# Fitting an antibody to an SH3-like surface

A short acidic helix, an arginine-bearing loop and strands dotted with valines and glutamates form the surface this antibody Fv covers. They belong to a histone acetyltransferase Rv0428c-like SH3 domain-containing protein from Micrococcaceae.

Target: MLNIDDLRPGDRVVLRYRLDQPAPTGHGETLTDALGEIVTVTETSVSVQTRREVVTVKRSRITHAKRVPPPPPRRARRPQQQ

Starting antibody: VH: EVQLVQSGAEVKKPGESLKISCKGSGYTFTKYYIGWVRQMPGKGLEWMGDINPKSSNIYYSEKFKVQVTISADKSISTAYLQWSSLKASDTAMYYCARITRDGPMYLDYWGQGTLVTVSS VL: DIVMTQTPLSLSVTPGQPASISCRSSQSLTFSSVPAALHWYLQKPGQSPQLLIYEGSKRFEGVPDRFSGSGSGTDFTLKISRVEAEDVGVYYCMQGRRFPATFGQGTKVEIK

However plausible they look, the structures and binding effects here are computed, not measured. Each variant modifies the incumbent, the best design so far, and is compared with it. Antibody residues are marked VH or VL and numbered sequentially along each chain; unmarked residues are the target's.

## 1. VH K31M + VH N57F + VL S32W

VH Lys31 forms a salt bridge with Glu43, VH Asn57 touches Asp6 and hydrogen-bonds to Arg8, and VL Ser32 grazes Val54. Are these mutations a help, a hindrance or neither?

Prediction: A major hindrance.

No reliable pose emerges. Trading two polar contacts for hydrophobic side chains may be responsible.

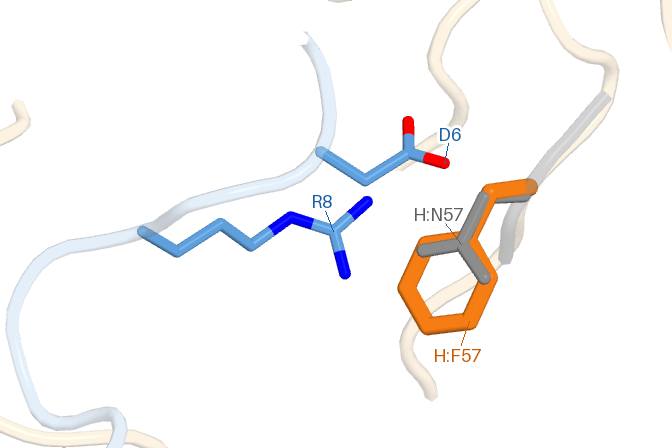
VH N57F laid onto the starting pose near Asp6 and Arg8, with the old side chain gray, the new orange and target residues blue. Only one of the repeated predictions is pictured each time, with dashes for its possible hydrogen bonds; some don't hold up in repeat predictions, and the text doesn't count them.

## 2. VH D50S + VH S55R + VL F31L

VH Asp50 pairs with Arg8, VH Ser55 hydrogen-bonds to Asp6, and VL Phe31 rests against Val39. Is this bad news for binding?

Prediction: Yes, very bad news.

The antibody cannot be placed with confidence. One suspect is the loss of Arg8's negative partner, since serine is uncharged.

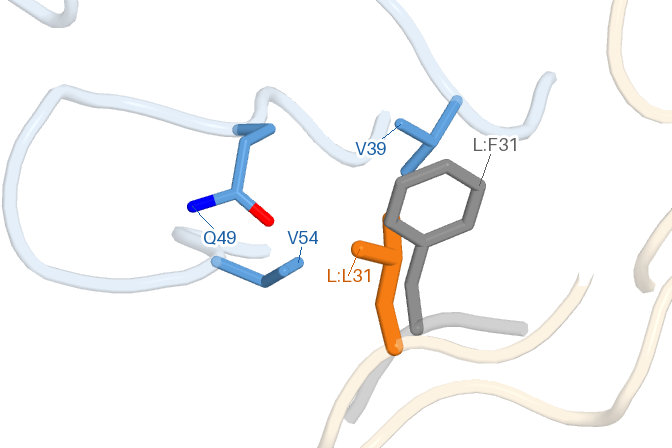
VL F31L beside Val39, Gln49 and Val54.

## 3. VH S55T

VH Ser55 offers its hydroxyl to Asp6. Does threonine make the antibody stick better?

Prediction: Yes, it improves binding.

VH Thr55 keeps the hydrogen bond and also nestles against Asp6, probably thanks to its extra methyl group. VH Lys54 gains packing against Asp5, although VH Asn57 loses its bond to Arg8. This becomes the incumbent.

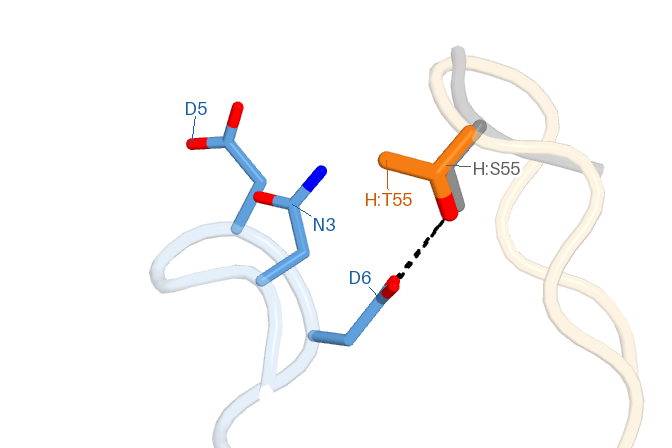
VH S55T beside Asn3, Asp5 and Asp6.

## 4. VH N52H + VL F31L + VL S32W

VH Asn52 hydrogen-bonds to Asp6 and the Asp5 backbone. VL Phe31 covers Val39 and Gln49, while VL Ser32 brushes Val54. Is this an upgrade?

Prediction: No, a steep downgrade.

There is no convincing pose to inspect. Histidine may fail to reproduce asparagine's bonding geometry, but the VL mutations could also matter.

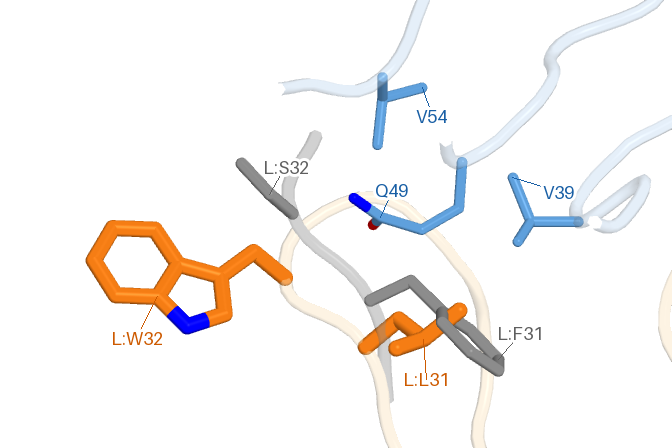
VL F31L + VL S32W near Val39, Gln49 and Val54.

## 5. VH D50Q + VH T55H + VL S32M

VH Asp50 balances Arg8's charge, VH Thr55 bonds to Asp6, and VL Ser32 skims Val54. Would this variant hold on more firmly?

Prediction: No, far less firmly.

Its placement is uncertain. Glutamine cannot form the salt bridge, and histidine may be too bulky beside Asp6.

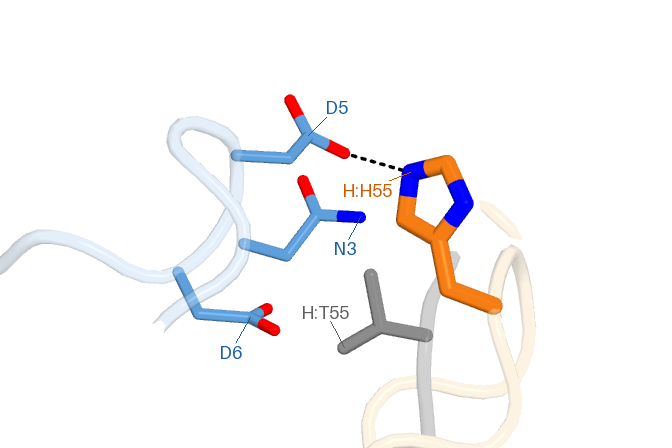
VH T55H near Asn3, Asp5 and Asp6.

## 6. VL R98Y

VL Arg98 lies against Gly10 and Glu37, forming a salt bridge with the latter. What is the verdict on tyrosine: help, hindrance or neither?

Prediction: A severe hindrance.

This mutation alone leaves no dependable pose. Glu37 probably needs its positive partner, and a rigid ring may fit poorly where a flexible chain lay.

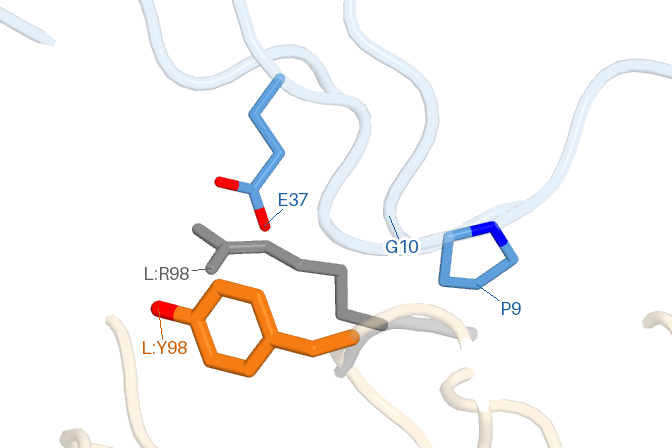
VL R98Y with Pro9, Gly10 and Glu37.

## 7. VH N52H + VH N57K + VH R101I

VH Asn52 bonds to Asp5 and Asp6, VH Asn57 touches Asp6, and VH Arg101 sits near the similarly charged Arg59. Is replacing them bad news?

Prediction: Yes, binding is much worse.

VH Lys57 gains a salt bridge to Asp6, but VH His52 only grazes that residue, and VH Ile101 hardly reaches Val41. The bridge from VH Lys31 to Glu43 disappears, as does some packing against the helix. These losses apparently outweigh the new charge pair.

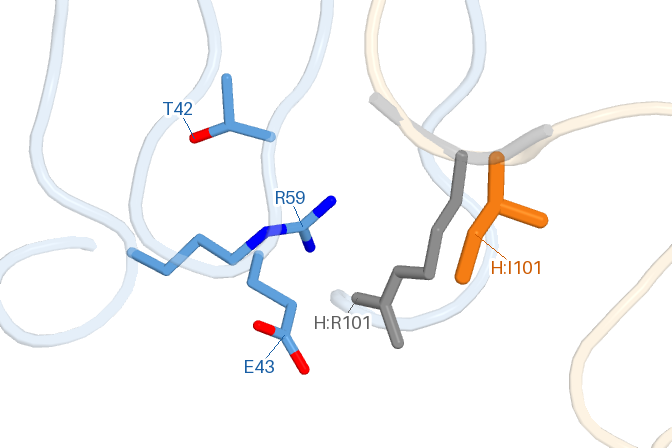
VH R101I with Thr42, Glu43 and Arg59.

## 8. VH Y33Q + VH N52R + VH R101Q

VH Tyr33 leans on Arg8, VH Asn52 bonds to Asp5 and Asp6, and VH Arg101 neighbors Arg59. Does this combination stick better?

Prediction: No, it makes binding worse.

VH Gln33 hydrogen-bonds to Arg8, VH Arg52 keeps the Asp5 bond and forms a salt bridge with Asp6, and VH Gln101 makes only glancing contacts. Those gains may not repay the loss of aromatic packing and of VH Gly103's bond to Thr40.

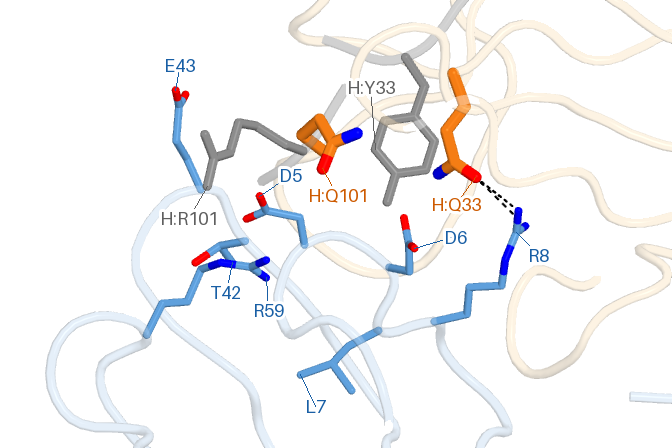
VH R101Q + VH Y33Q with target residues including Asp6, Arg8, Glu43 and Arg59.

## 9. VL V34I

VL Val34, in CDR-L1, sits against Val39 and Thr40. Is isoleucine, one carbon larger, an upgrade?

Prediction: No, a downgrade.

VL Ile34 keeps both contacts and adds Val54. The contacts do not explain the decline.

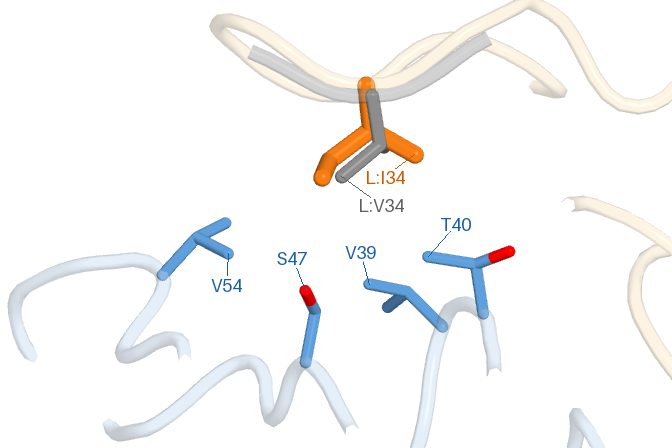
VL V34I among Val39, Thr40, Ser47 and Val54.

## 10. VH N57G + VH R101I + VH D102K

VH Asn57 touches Asp6, VH Arg101 lies near Arg59, and VH Asp102 brushes Val41 and Thr42. Would these mutations give a firmer hold?

Prediction: No, a looser one.

VH Lys102 forms a salt bridge with Glu43, but VH Lys31 loses its own, so the bridge merely changes hands. VH Gly57 and VH Ile101 scarcely touch the target, which may leave a net loss.

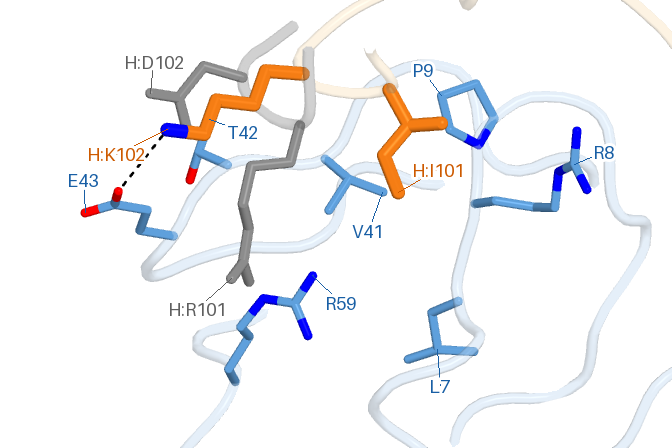
VH R101I + VH D102K with target residues including Val41, Thr42, Glu43 and Arg59.

## 11. VH G103N

VH Gly103, in CDR-H3, hydrogen-bonds through its backbone to Thr40 and Val41. Does adding a side chain help, hinder or do neither?

Prediction: It hinders.

VH Asn103 keeps only the Val41 bond, and VH Asp102 now sits near the likewise negative Glu43. Glycine may allow a loop shape that asparagine disturbs.

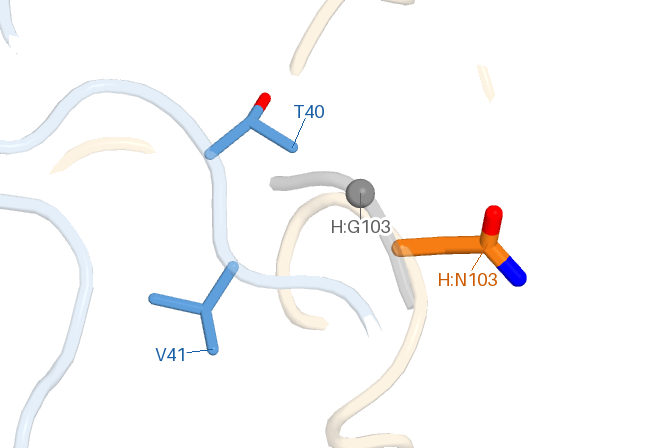
VH G103N beside Thr40 and Val41.

## 12. VH D50Y + VH T55K + VH D102S

VH Asp50 pairs with Arg8, VH Thr55 bonds to Asp6, and VH Asp102 skims Val41 and Thr42. Does this set spell bad news?

Prediction: Yes, very bad news.

No trustworthy pose results. Every variant replacing VH Asp50 has fared this way, implicating its salt bridge, but each also changes VH position 55, so the causes remain entangled.

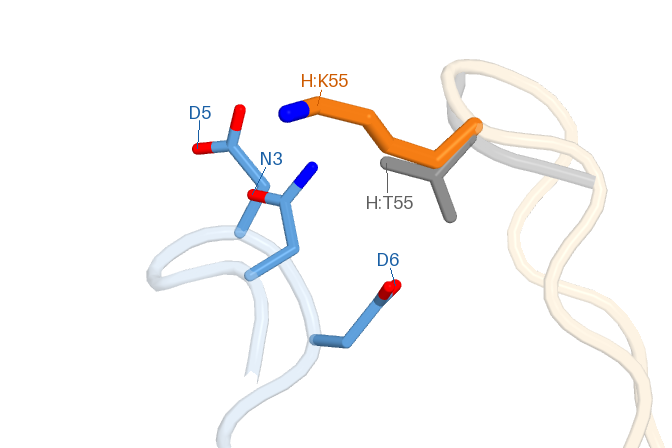
VH T55K laid onto the incumbent's pose near Asn3, Asp5 and Asp6.

## 13. VH I99V + VH D102G + VL F99W

VH Ile99 has no lasting target contact, VH Asp102 grazes Val41 and Thr42, and VL Phe99 rests on Arg8. Does this variant stick better?

Prediction: Yes, binding improves.

VL Trp99 covers both Arg8 and Pro9 and makes a backbone-to-backbone hydrogen bond with Pro9. The two VH replacements add no contacts themselves. Elsewhere, VH Asn57 gains bonds to Arg8 and VH Tyr33 to the Leu7 backbone, while VH Gly103 lets go of the Val41 backbone.

A closer fit around the target's loop is a plausible reason, though no mutation can be credited alone. All three enter the incumbent.

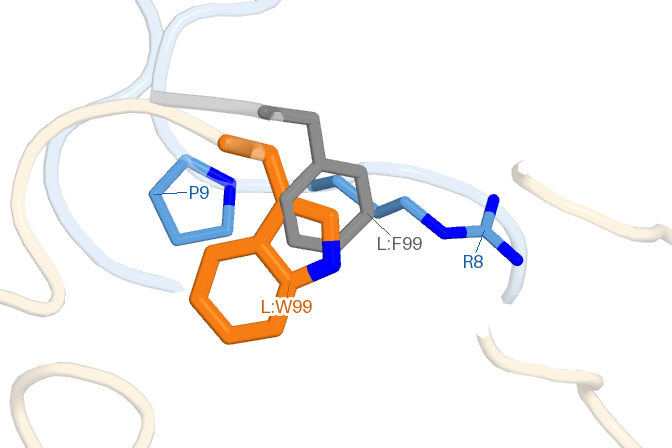
VL F99W beside Arg8 and Pro9.

## 14. VH N52D + VL S33N + VL R97F

VH Asn52 bonds to Asp5 and Asp6, VL Ser33 makes no consistent contact, and VL Arg97 lightly touches Pro9, Gly10, Glu37 and Ile38. Is this an upgrade?

Prediction: No, a large downgrade.

The complex has no confident arrangement. An aspartate facing two target aspartates probably causes repulsion, and removing a positive charge near Glu37 may compound it.

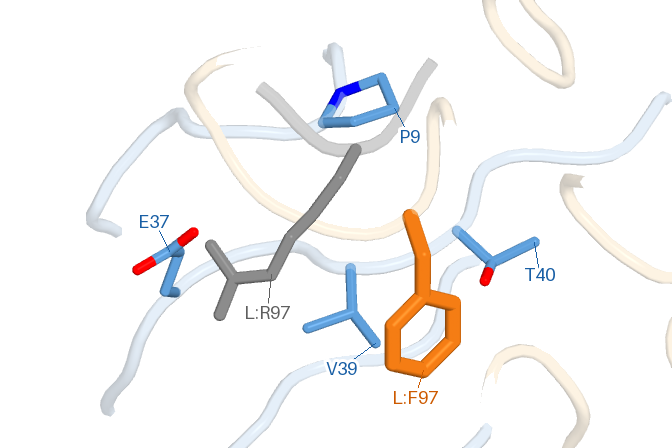
VL R97F with Pro9, Glu37, Val39 and Thr40.

## 15. VH I58T + VH T100H + VL W99Y

VH Ile58 just reaches Arg8, VH Thr100 has no stable target contact, and VL Trp99 covers Arg8 and Pro9. Would this antibody hold on more firmly?

Prediction: Yes, more firmly.

VL Tyr99 preserves the packing and the Pro9 backbone bond, while both VH replacements stay peripheral. VH Tyr33 loses its Leu7 bond and VH Met105 its Pro9 contact, but VH Arg101 no longer sits near Arg59. Reduced repulsion might explain the gain, though its source is not isolated. All three mutations carry forward.

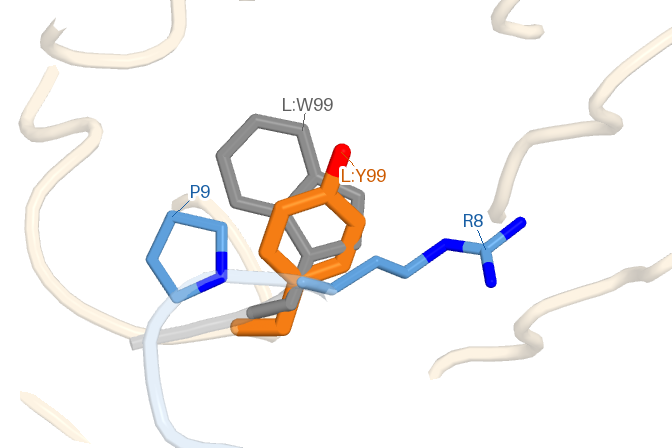
VL W99Y beside Arg8 and Pro9.

## 16. VH I51D + VH R101P + VL R98I

VH Ile51 brushes Arg8, VH Arg101 now bonds to the Asp5 and Leu7 backbones, and VL Arg98 touches Gly10 and pairs with Glu37. Help, hindrance or neither?

Prediction: A hindrance.

VH Asp51 makes no lasting contact, VH Pro101 merely grazes Val41 and Thr42, and VL Ile98 retains only Gly10. The lost hydrogen bonds and Glu37 pairing probably outweigh a salt bridge gained between VH Lys54 and Asp5.

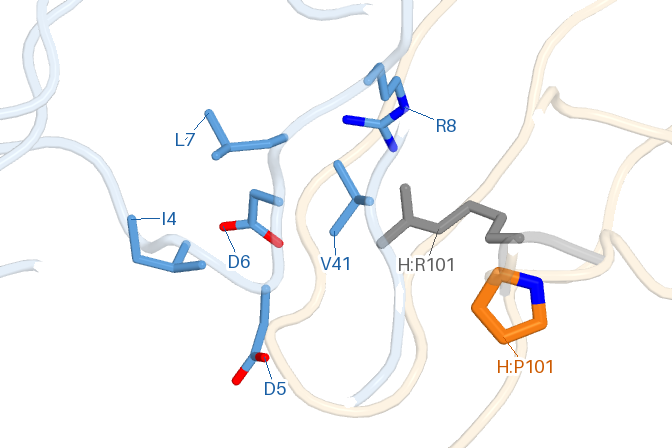
VH R101P with target residues including Asp5, Leu7 and Val41.

## What this target wants

The best design is variant 15, carrying VH S55T + VH I58T + VH I99V + VH T100H + VH D102G + VL F99Y relative to the start. Its predicted binding is far better than the starting antibody's, and its interface is modelled with moderate confidence.

Final antibody: VH: EVQLVQSGAEVKKPGESLKISCKGSGYTFTKYYIGWVRQMPGKGLEWMGDINPKTSNTYYSEKFKVQVTISADKSISTAYLQWSSLKASDTAMYYCARVHRGGPMYLDYWGQGTLVTVSS VL: DIVMTQTPLSLSVTPGQPASISCRSSQSLTFSSVPAALHWYLQKPGQSPQLLIYEGSKRFEGVPDRFSGSGSGTDFTLKISRVEAEDVGVYYCMQGRRYPATFGQGTKVEIK

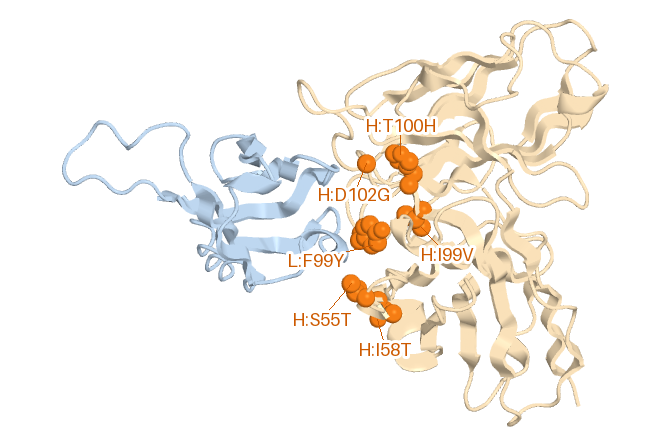
The whole final complex, with the target pale blue, the antibody pale orange and side chains that differ from the start as orange spheres.

At the helix, the predictions favor hydrogen-bond donors: VH Asn52 and a compact VH Thr55 for Asp6, with VH Tyr33, VH Asn52 and VH Arg101 reaching the Asp5 backbone. Around Arg8 they favor a negative VH Asp50, a polar VH Asn57 and aromatic rings at VH 33, VH 59 and VL 99, the last also covering Pro9. On the strands, they favor a positive VL Arg98 opposite Glu37 and hydrophobic VL Phe31 and VL Val34 over Val39.

Single mutations argue against tyrosine at VL 98, isoleucine at VL 34 and asparagine in place of VH Gly103. Combined mutations suggest, less directly, leaving VH Asp50 and VH Asn52 alone. Above all, the predictions discourage buying a new salt bridge at the cost of established contacts.